# Editing a nanobody against a Pseudomonas Rap1a/Tai family immunity protein

The starting design is a 122-residue nanobody that grips its target, a Pseudomonas Rap1a/Tai family immunity protein, mostly through CDR3. That loop lies across the target's Met55, Val59 and Tyr95, while CDR2 reaches the loop at Asn57 and Gly58, and framework Tyr37 meets the N-terminal helix.

Target: MKKIKWAVAAALLMSGQAWSATGNDLISWVPSYERDAMTWESGMLLGYVSGASNMLNGVVFCAPKATNGQNTAIVIKFLKNNPERWGEDATSLVYDALTNSYPKCKKA

Starting nanobody: QVQLQESGGGLVQAGGSLRLSCAASGNLENVAAMGWYRQAPGKERELVAGIKARGRTIYADSVKGRFTISRDNAKNTVYLQMNSLKPEDTAVYYCAVLRLRIGPKITFDTYWGQGTQVTVSS

Here is the predicted structure of the unmutated complex.
């Protein structure tokens, strides 16, 4: 019996795409992004950070006025300051970068 | 450890309306989304409508313009208003809640209700 049918809910309500990226992938895309180059790499970085932050914002941190550009800048700074962590999961690094920068949601 | 209780299903004639409710209880920390899926006999379960923590909604193409999802945060309840019902909407409708799991990777835990039958007769 396949388990895929039970995971379908996660895929459609949230990004269910299990994209296996690391900090090494993220940092490899940074030079193109910082040059304002219209490249596949620039789009990947912005798209990845924007997708992850939209999943997290309002749930694990609350930053209603944060922009995708601001979030990407925060992630870039975090990666550059933490090169020993580039082997870690990309979404987990985005999580740490953004939760270090924004307040927790007031709920409890 | 989320408990979901659906209600509001039943038998209705084509063109009619129903309103489904799903009350959530238990551990509701880090809920990222709530929504409705449906499964007709012999078919796979499909997303009908969802609402994210920040209020953004999503609909299957087959129900856009006819169904409306909403949420009452004070009651931890999500609703599905179903208008202009068609026989092809006949299915068991399941409430779902997605919670973020924070660990070495960020993943989701999905919780399901028992389902409520909706039958649309011609």
């Amino acid at each position: 019996m396949k388990k895929i049918k039970w995971a379908v809910a996660a895929a459609l309500l949230m990004s269910g795409q299990a994209w296996s990226a690391t900090g090494n992938d993220l940092i490899s895309w940074v030079p193109s992004y910082e040059r304002d180059a219209m490249t596949w790499e620039s789009g990947m970085l912005l798209g990845y950070v924007s997708g992850a932050s939209n999943m997290l914002n309002g749930v694990v941190f609350c930053a209603p006025k944060a922009t995708n550009g601001q979030n990407t800048a925060i992630v870039i700074k975090f990666l550059k300051n933490n090169p020993e962590r580039w082997g870690e999961d990309a979404t987990s690094l985005v999580y740490d970068a953004l939760t270090n920068s924004y307040p927790k949601c007031k709920k409890a | 450890q989320v408990q979901l209780q659906e209600s509001g299903g039943g038998l209705v004639q084509a063109g009619g309306s129903l309103r489904l409710s799903c009350a959530a209880s238990g551990n509701l920390e880090n809920v990222a989304a709530m929504g409705w899926y449906r499964q007709a006999p012999g078919k796979e379960r499909e997303l009908v409508a969802g609402i994210k923590a920040r209020g953004r909604t999503i609909y299957a193409d087959s129900v856009k313009g006819r169904f409306t999802i909403s949420r009452d945060n004070a009651k931890n309840t999500v609703y599905l208003q179903m208008n202009s019902l068609k026989p092809e909407d006949t299915a068991v409708y399941y409430c779902a809640v997605l919670r973020l799991r924070i660990g070495p990777k960020i993943t989701f835990d999905t919780y399901w209700g028992q389902g409520t039958q909706v039958t649309v007769s011609s």

Numbering is sequential along each chain, with no antibody scheme applied. Structures and outcomes alike are computer predictions, not measurements. Each round edits the incumbent, the best design so far.

## N30F

The binder's Asn30, in CDR1, grazes the target's Val59 and Val60. With phenylalanine, the design ranks about the same. The ring settles against both valines and the pose shifts, for no net benefit.

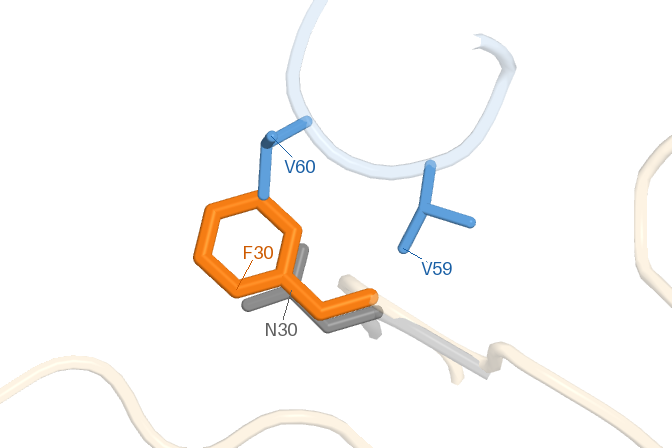
N30F beside target Val59 and Val60, with the old side chain gray, the new one orange and target residues blue. These views use one predicted model apiece and draw its polar contacts as dashes; only those that persist from model to model count as bonds in the text.

## A33I

Ala33, in CDR1, has no steady target contact. Isoleucine leaves the ranking essentially unchanged. It only brushes the target's Leu13, and in the shifted pose the binder's Tyr37 leaves target Val8.

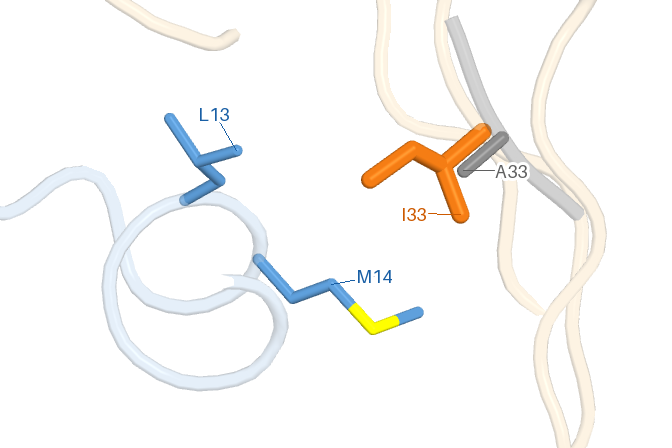
A33I with target Leu13 and Met14.

## P104T

Pro104, in CDR3, hydrogen-bonds through its backbone to the target's Ser92. The threonine variant ranks level with the incumbent. The bond survives, as a main-chain interaction can, and a new salt bridge from binder Glu29 to target Lys107 brings no overall gain.

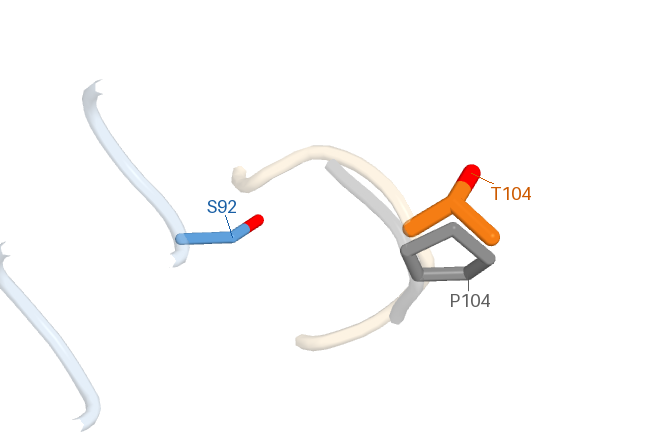
P104T with target Ser92.

## L100G

Leu100, in CDR3, rests on the target's Met55 and Val59. With glycine, the design is far less likely to bind, by the model. No reliable pose emerges, probably because deleting the side chain uncovers a hydrophobic patch and loosens the loop.

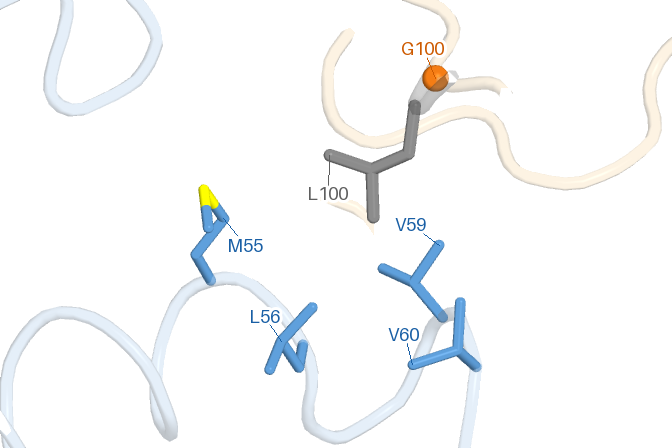
L100G laid onto the earlier design's pose, with target Met55, Leu56, Val59 and Val60.

## L98H

Leu98, in CDR3, scarcely reaches the target's Ala9. Histidine ranks higher and is carried forward. It lies against target Met14, while the binder's Lys52 and Ile58 pick up Leu13, suggesting better seating on the N-terminal helix.

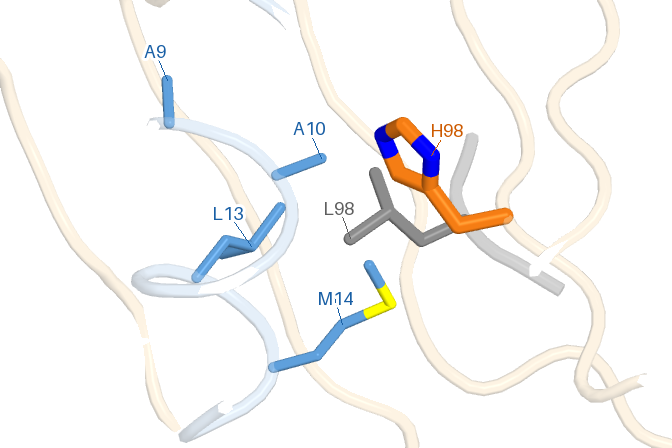
L98H with target Ala9, Ala10, Leu13 and Met14.

## H98I

The new His98 leans on the target's Met14. Swapping it for isoleucine makes little difference to the ranking, so histidine stays. The pose moves, and Ile98 meets target Ala9, Leu12 and Leu13. Contact with this helix apparently matters more than histidine's particular chemistry.

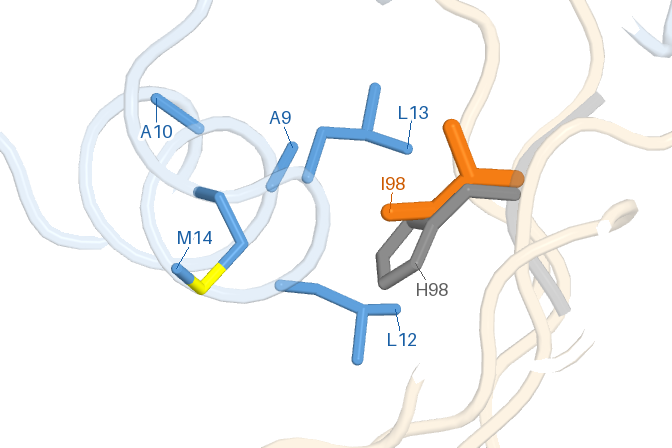
H98I with target Ala9, Leu12, Leu13 and Met14.

## A32N/I102L

Ala32 in CDR1 touches the target's Met14, and Ile102 in CDR3 touches its Tyr95. The double edit ranks far lower, without a dependable pose. Either added polarity beside methionine or altered branching against tyrosine could be responsible.

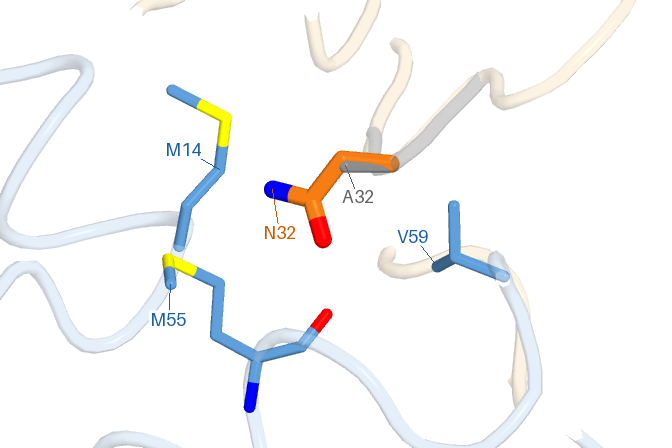
A32N laid onto the earlier design's pose, with target Met14, Met55 and Val59.

## A33I/F108W

Ala33 now contacts the target's Leu13 and Met14, while Phe108 in CDR3 sits on Met14 and Met55. Enlarging both makes binding far less likely, by the model, and the pose becomes uncertain. Crowding is plausible. A33I was tolerated earlier, but its surroundings have changed, so tryptophan cannot be singled out.

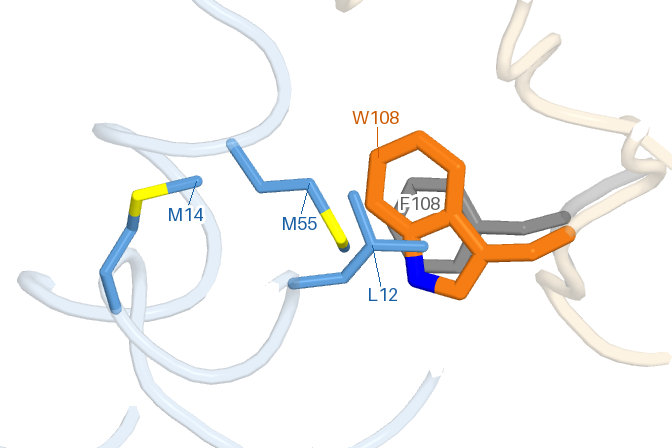
F108W with target Leu12, Met14 and Met55.

## R54Y

Arg54, in CDR2, lies along the target's Asn57 and Gly58. Tyrosine ranks higher and joins the incumbent. It keeps those contacts, reaches Pro64, and hydrogen-bonds to Asn57 and the backbone of Ala63. A flat ring with a polar tip seems well matched to this target loop.

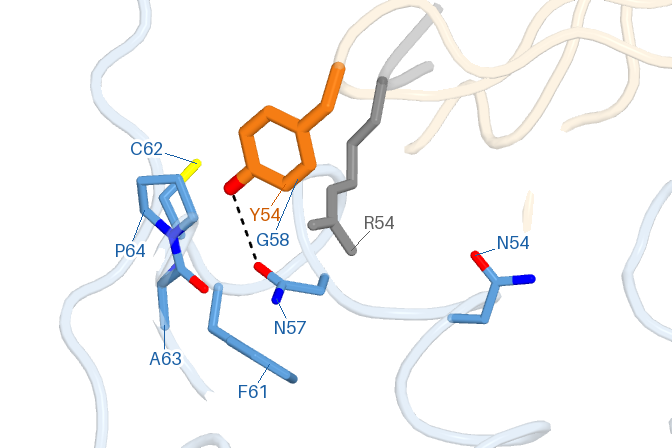
R54Y with target Asn57, Gly58, Ala63 and Pro64.

## K52Y/I58Q

Both CDR2 residues touch the target's Leu13, and Lys52 also hydrogen-bonds to its backbone and to Ser15. The pair ranks higher, and both edits are kept. In a shifted pose, Tyr52 covers target Met14, Asn54 and Met55, Gln58 skims the N-terminal helix, and CDR1 gains contact with Met55 and Val59. Broader packing may explain the gain, though neither edit is tested alone.

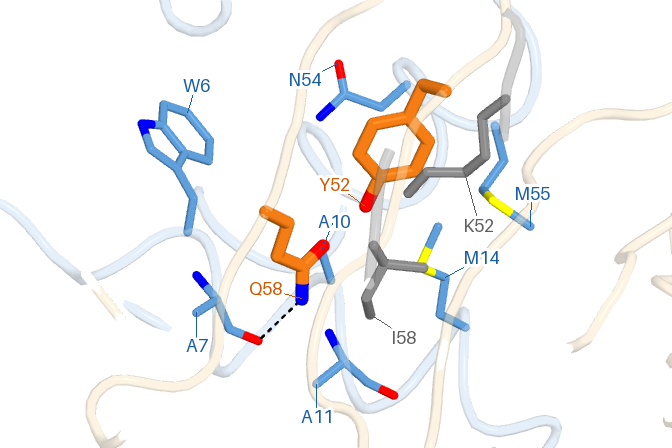
K52Y/I58Q with target Ala10, Met14, Asn54 and Met55.

## A53L/K105T

Ala53 in CDR2 sits against the target's Gly58, and Lys105 in CDR3 against its Asp89. This variant ranks far below the incumbent and has no trustworthy pose. Leucine may be too large so near the target backbone, or losing the positive charge beside aspartate may hurt.

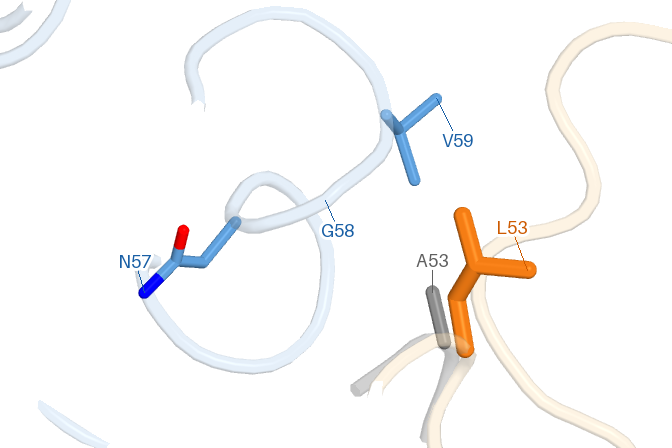
A53L laid onto the earlier design's pose, with target Asn57, Gly58 and Val59.

## F108R

The binder's Phe108 now rests on target Met55. Arginine ranks lower. It still touches Met55 and adds a hydrogen bond to the backbone of target Leu13, but a flexible, charged chain is presumably a poorer partner for methionine than a nonpolar ring.

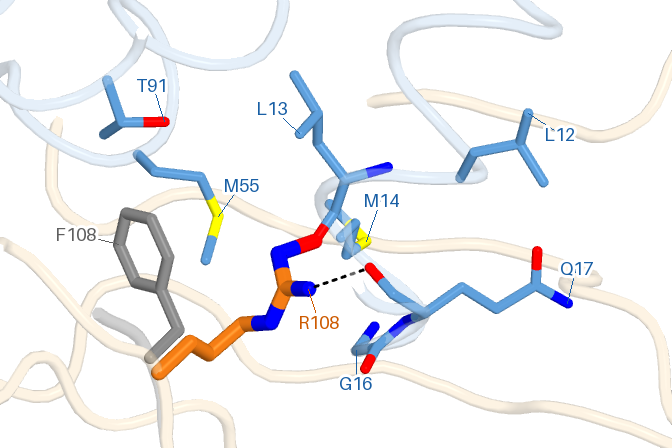
F108R with target Leu13, Met14 and Met55.

## K105Q/I106W

Lys105 contacts the target's Asp89, while Ile106 nestles against Thr91, Ser92 and Tyr95, with a backbone hydrogen bond to Ser92. Together the edits rank far lower. Gln105 makes only glancing contact, and Trp106 spreads toward target Ala52, Met55 and Leu56, while the binder's Ala33, Tyr37 and Leu100 lose contacts. Tryptophan may wedge the interface apart, though the lost charge could also contribute.

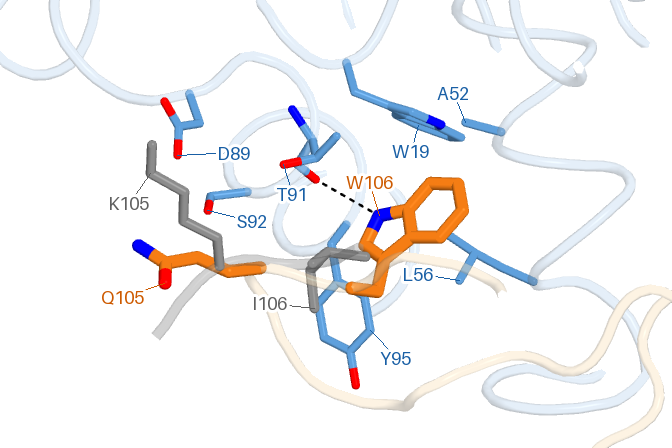
K105Q/I106W with target Leu56, Asp89, Thr91, Ser92 and Tyr95.

## Y59H

Tyr59, in CDR2, makes no lasting contact with the target. Histidine ranks about the same. It merely grazes target Trp6, consistent with a peripheral position.

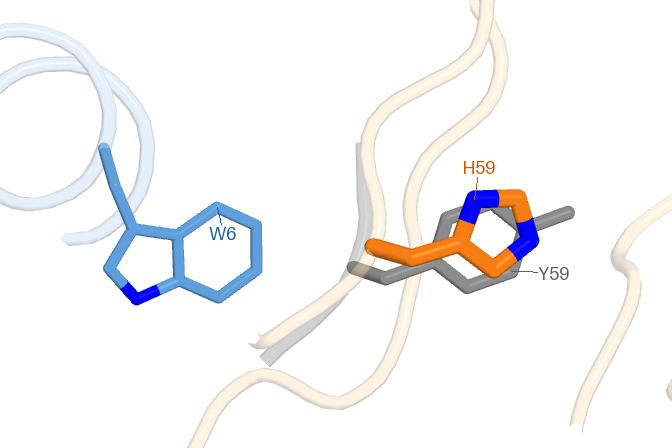
Y59H with target Trp6.

## L100F

Leu100 now fits against the target's Leu56, Val59 and Val60. Phenylalanine leaves the design much less likely to bind, by the model. The ring reaches the same residues, but the binder's Ala33, Tyr37 and Leu47 lose contacts. Taken with the glycine result, this suggests a site that selects for size and shape as well as hydrophobicity.

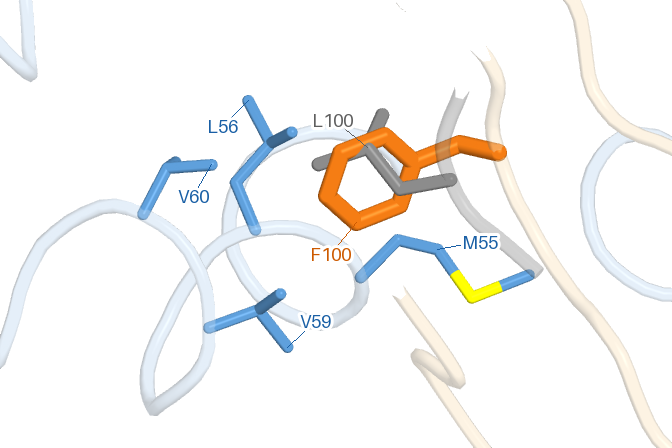
L100F with target Met55, Leu56, Val59 and Val60.

## N30Y

The binder's Asn30 lies on target Val59. With tyrosine, the ranking hardly moves. The ring keeps Val59 and reaches the target's Ala108, but as with phenylalanine, extra surface here earns nothing apparent.

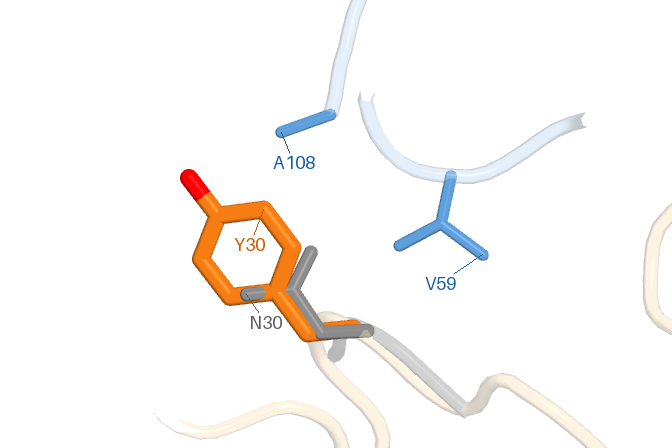
N30Y with target Val59 and Ala108.

## G50P

Gly50, in CDR2, is only just in contact with the target's Met14. The proline variant ranks higher and becomes the incumbent. The pose shifts, bringing Pro50 onto target Trp6 and Leu13, and framework Leu47 onto Trp6 and Ala10. Proline probably supplies a compact nonpolar surface for the helix, and may also stiffen the binder's backbone.

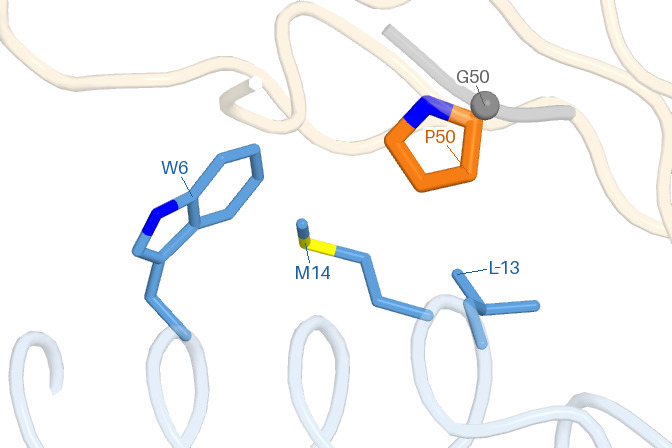
G50P with target Trp6, Leu13 and Met14.

## F108Y

Phe108 still sits on the target's Met55. Tyrosine ranks lower, although it keeps that contact. The contacts do not explain the drop, but a dislike of polar groups here would fit the arginine result too.

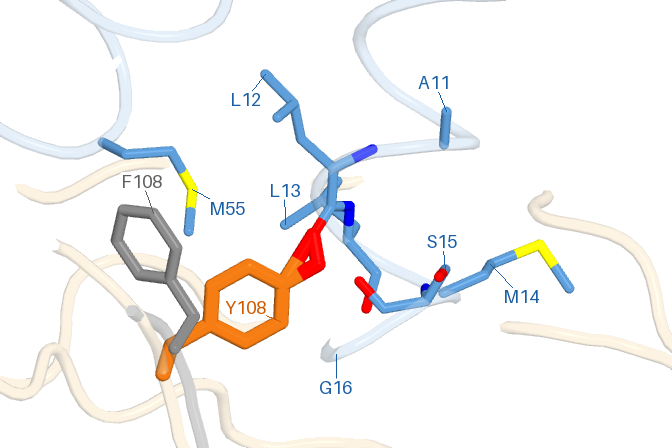
F108Y with target Leu13, Met14 and Met55.

## A32Y/Y52R

The binder's Ala32 touches target Met55, and Tyr52 covers Asn54 and Met55. The combination ranks far lower. Tyr32 retains Met55, while Arg52 gives it up and hydrogen-bonds to Asn54. The pose shifts, and the binder's Tyr37 and Leu47 lose contacts with the N-terminal helix. New hydrogen bonds seemingly cannot replace that packing, but the two edits' effects cannot be separated.

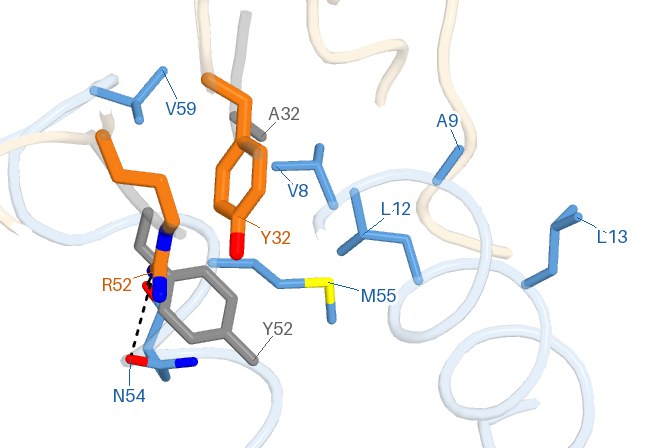
A32Y/Y52R with target Leu13, Asn54, Met55 and Val59.

## The design with G50P/K52Y/R54Y/I58Q/L98H

The best design overall carries these five edits. It ranks far higher than the start, and its interface is predicted with confidence.

Final nanobody: QVQLQESGGGLVQAGGSLRLSCAASGNLENVAAMGWYRQAPGKERELVAPIYAYGRTQYADSVKGRFTISRDNAKNTVYLQMNSLKPEDTAVYYCAVHRLRIGPKITFDTYWGQGTQVTVSS

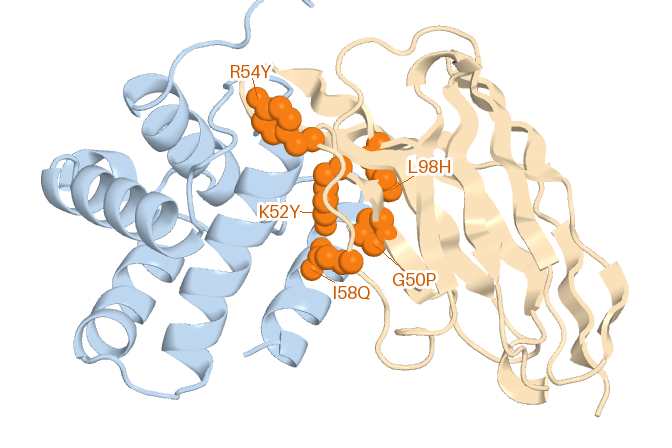
The whole final complex, with the target pale blue, the binder pale orange and side chains that differ from the start as orange spheres.

The predictions favor well-fitted nonpolar cover around the target's Met55, Leu56, Val59 and Val60. The clearest preferences in the binder are leucine at 100, where both smaller and larger replacements rank far lower, and phenylalanine at 108, which outranks arginine and tyrosine. Ile102 and Ile106 hold the target's Tyr95 helix, with Lys105 beside Asp89, though these positions were changed only in double edits.

In CDR2, the predictions favor tyrosine at 54, offering a ring and a hydroxyl to the target's Asn57 to Pro64 loop, and tyrosine at 52 over Met55, introduced together with Gln58. The target's N-terminal helix, notably Trp6 and Leu13, suits compact packing from the binder's Pro50 and Leu47, and from histidine or isoleucine at 98.

Binder positions 30, 59 and 104 tolerate the edits tried without gain. The predictions argue against trading nonpolar packing for hydrogen bonds and, less certainly, against enlarging the closely seated Ala32, Ala53 or Ile106.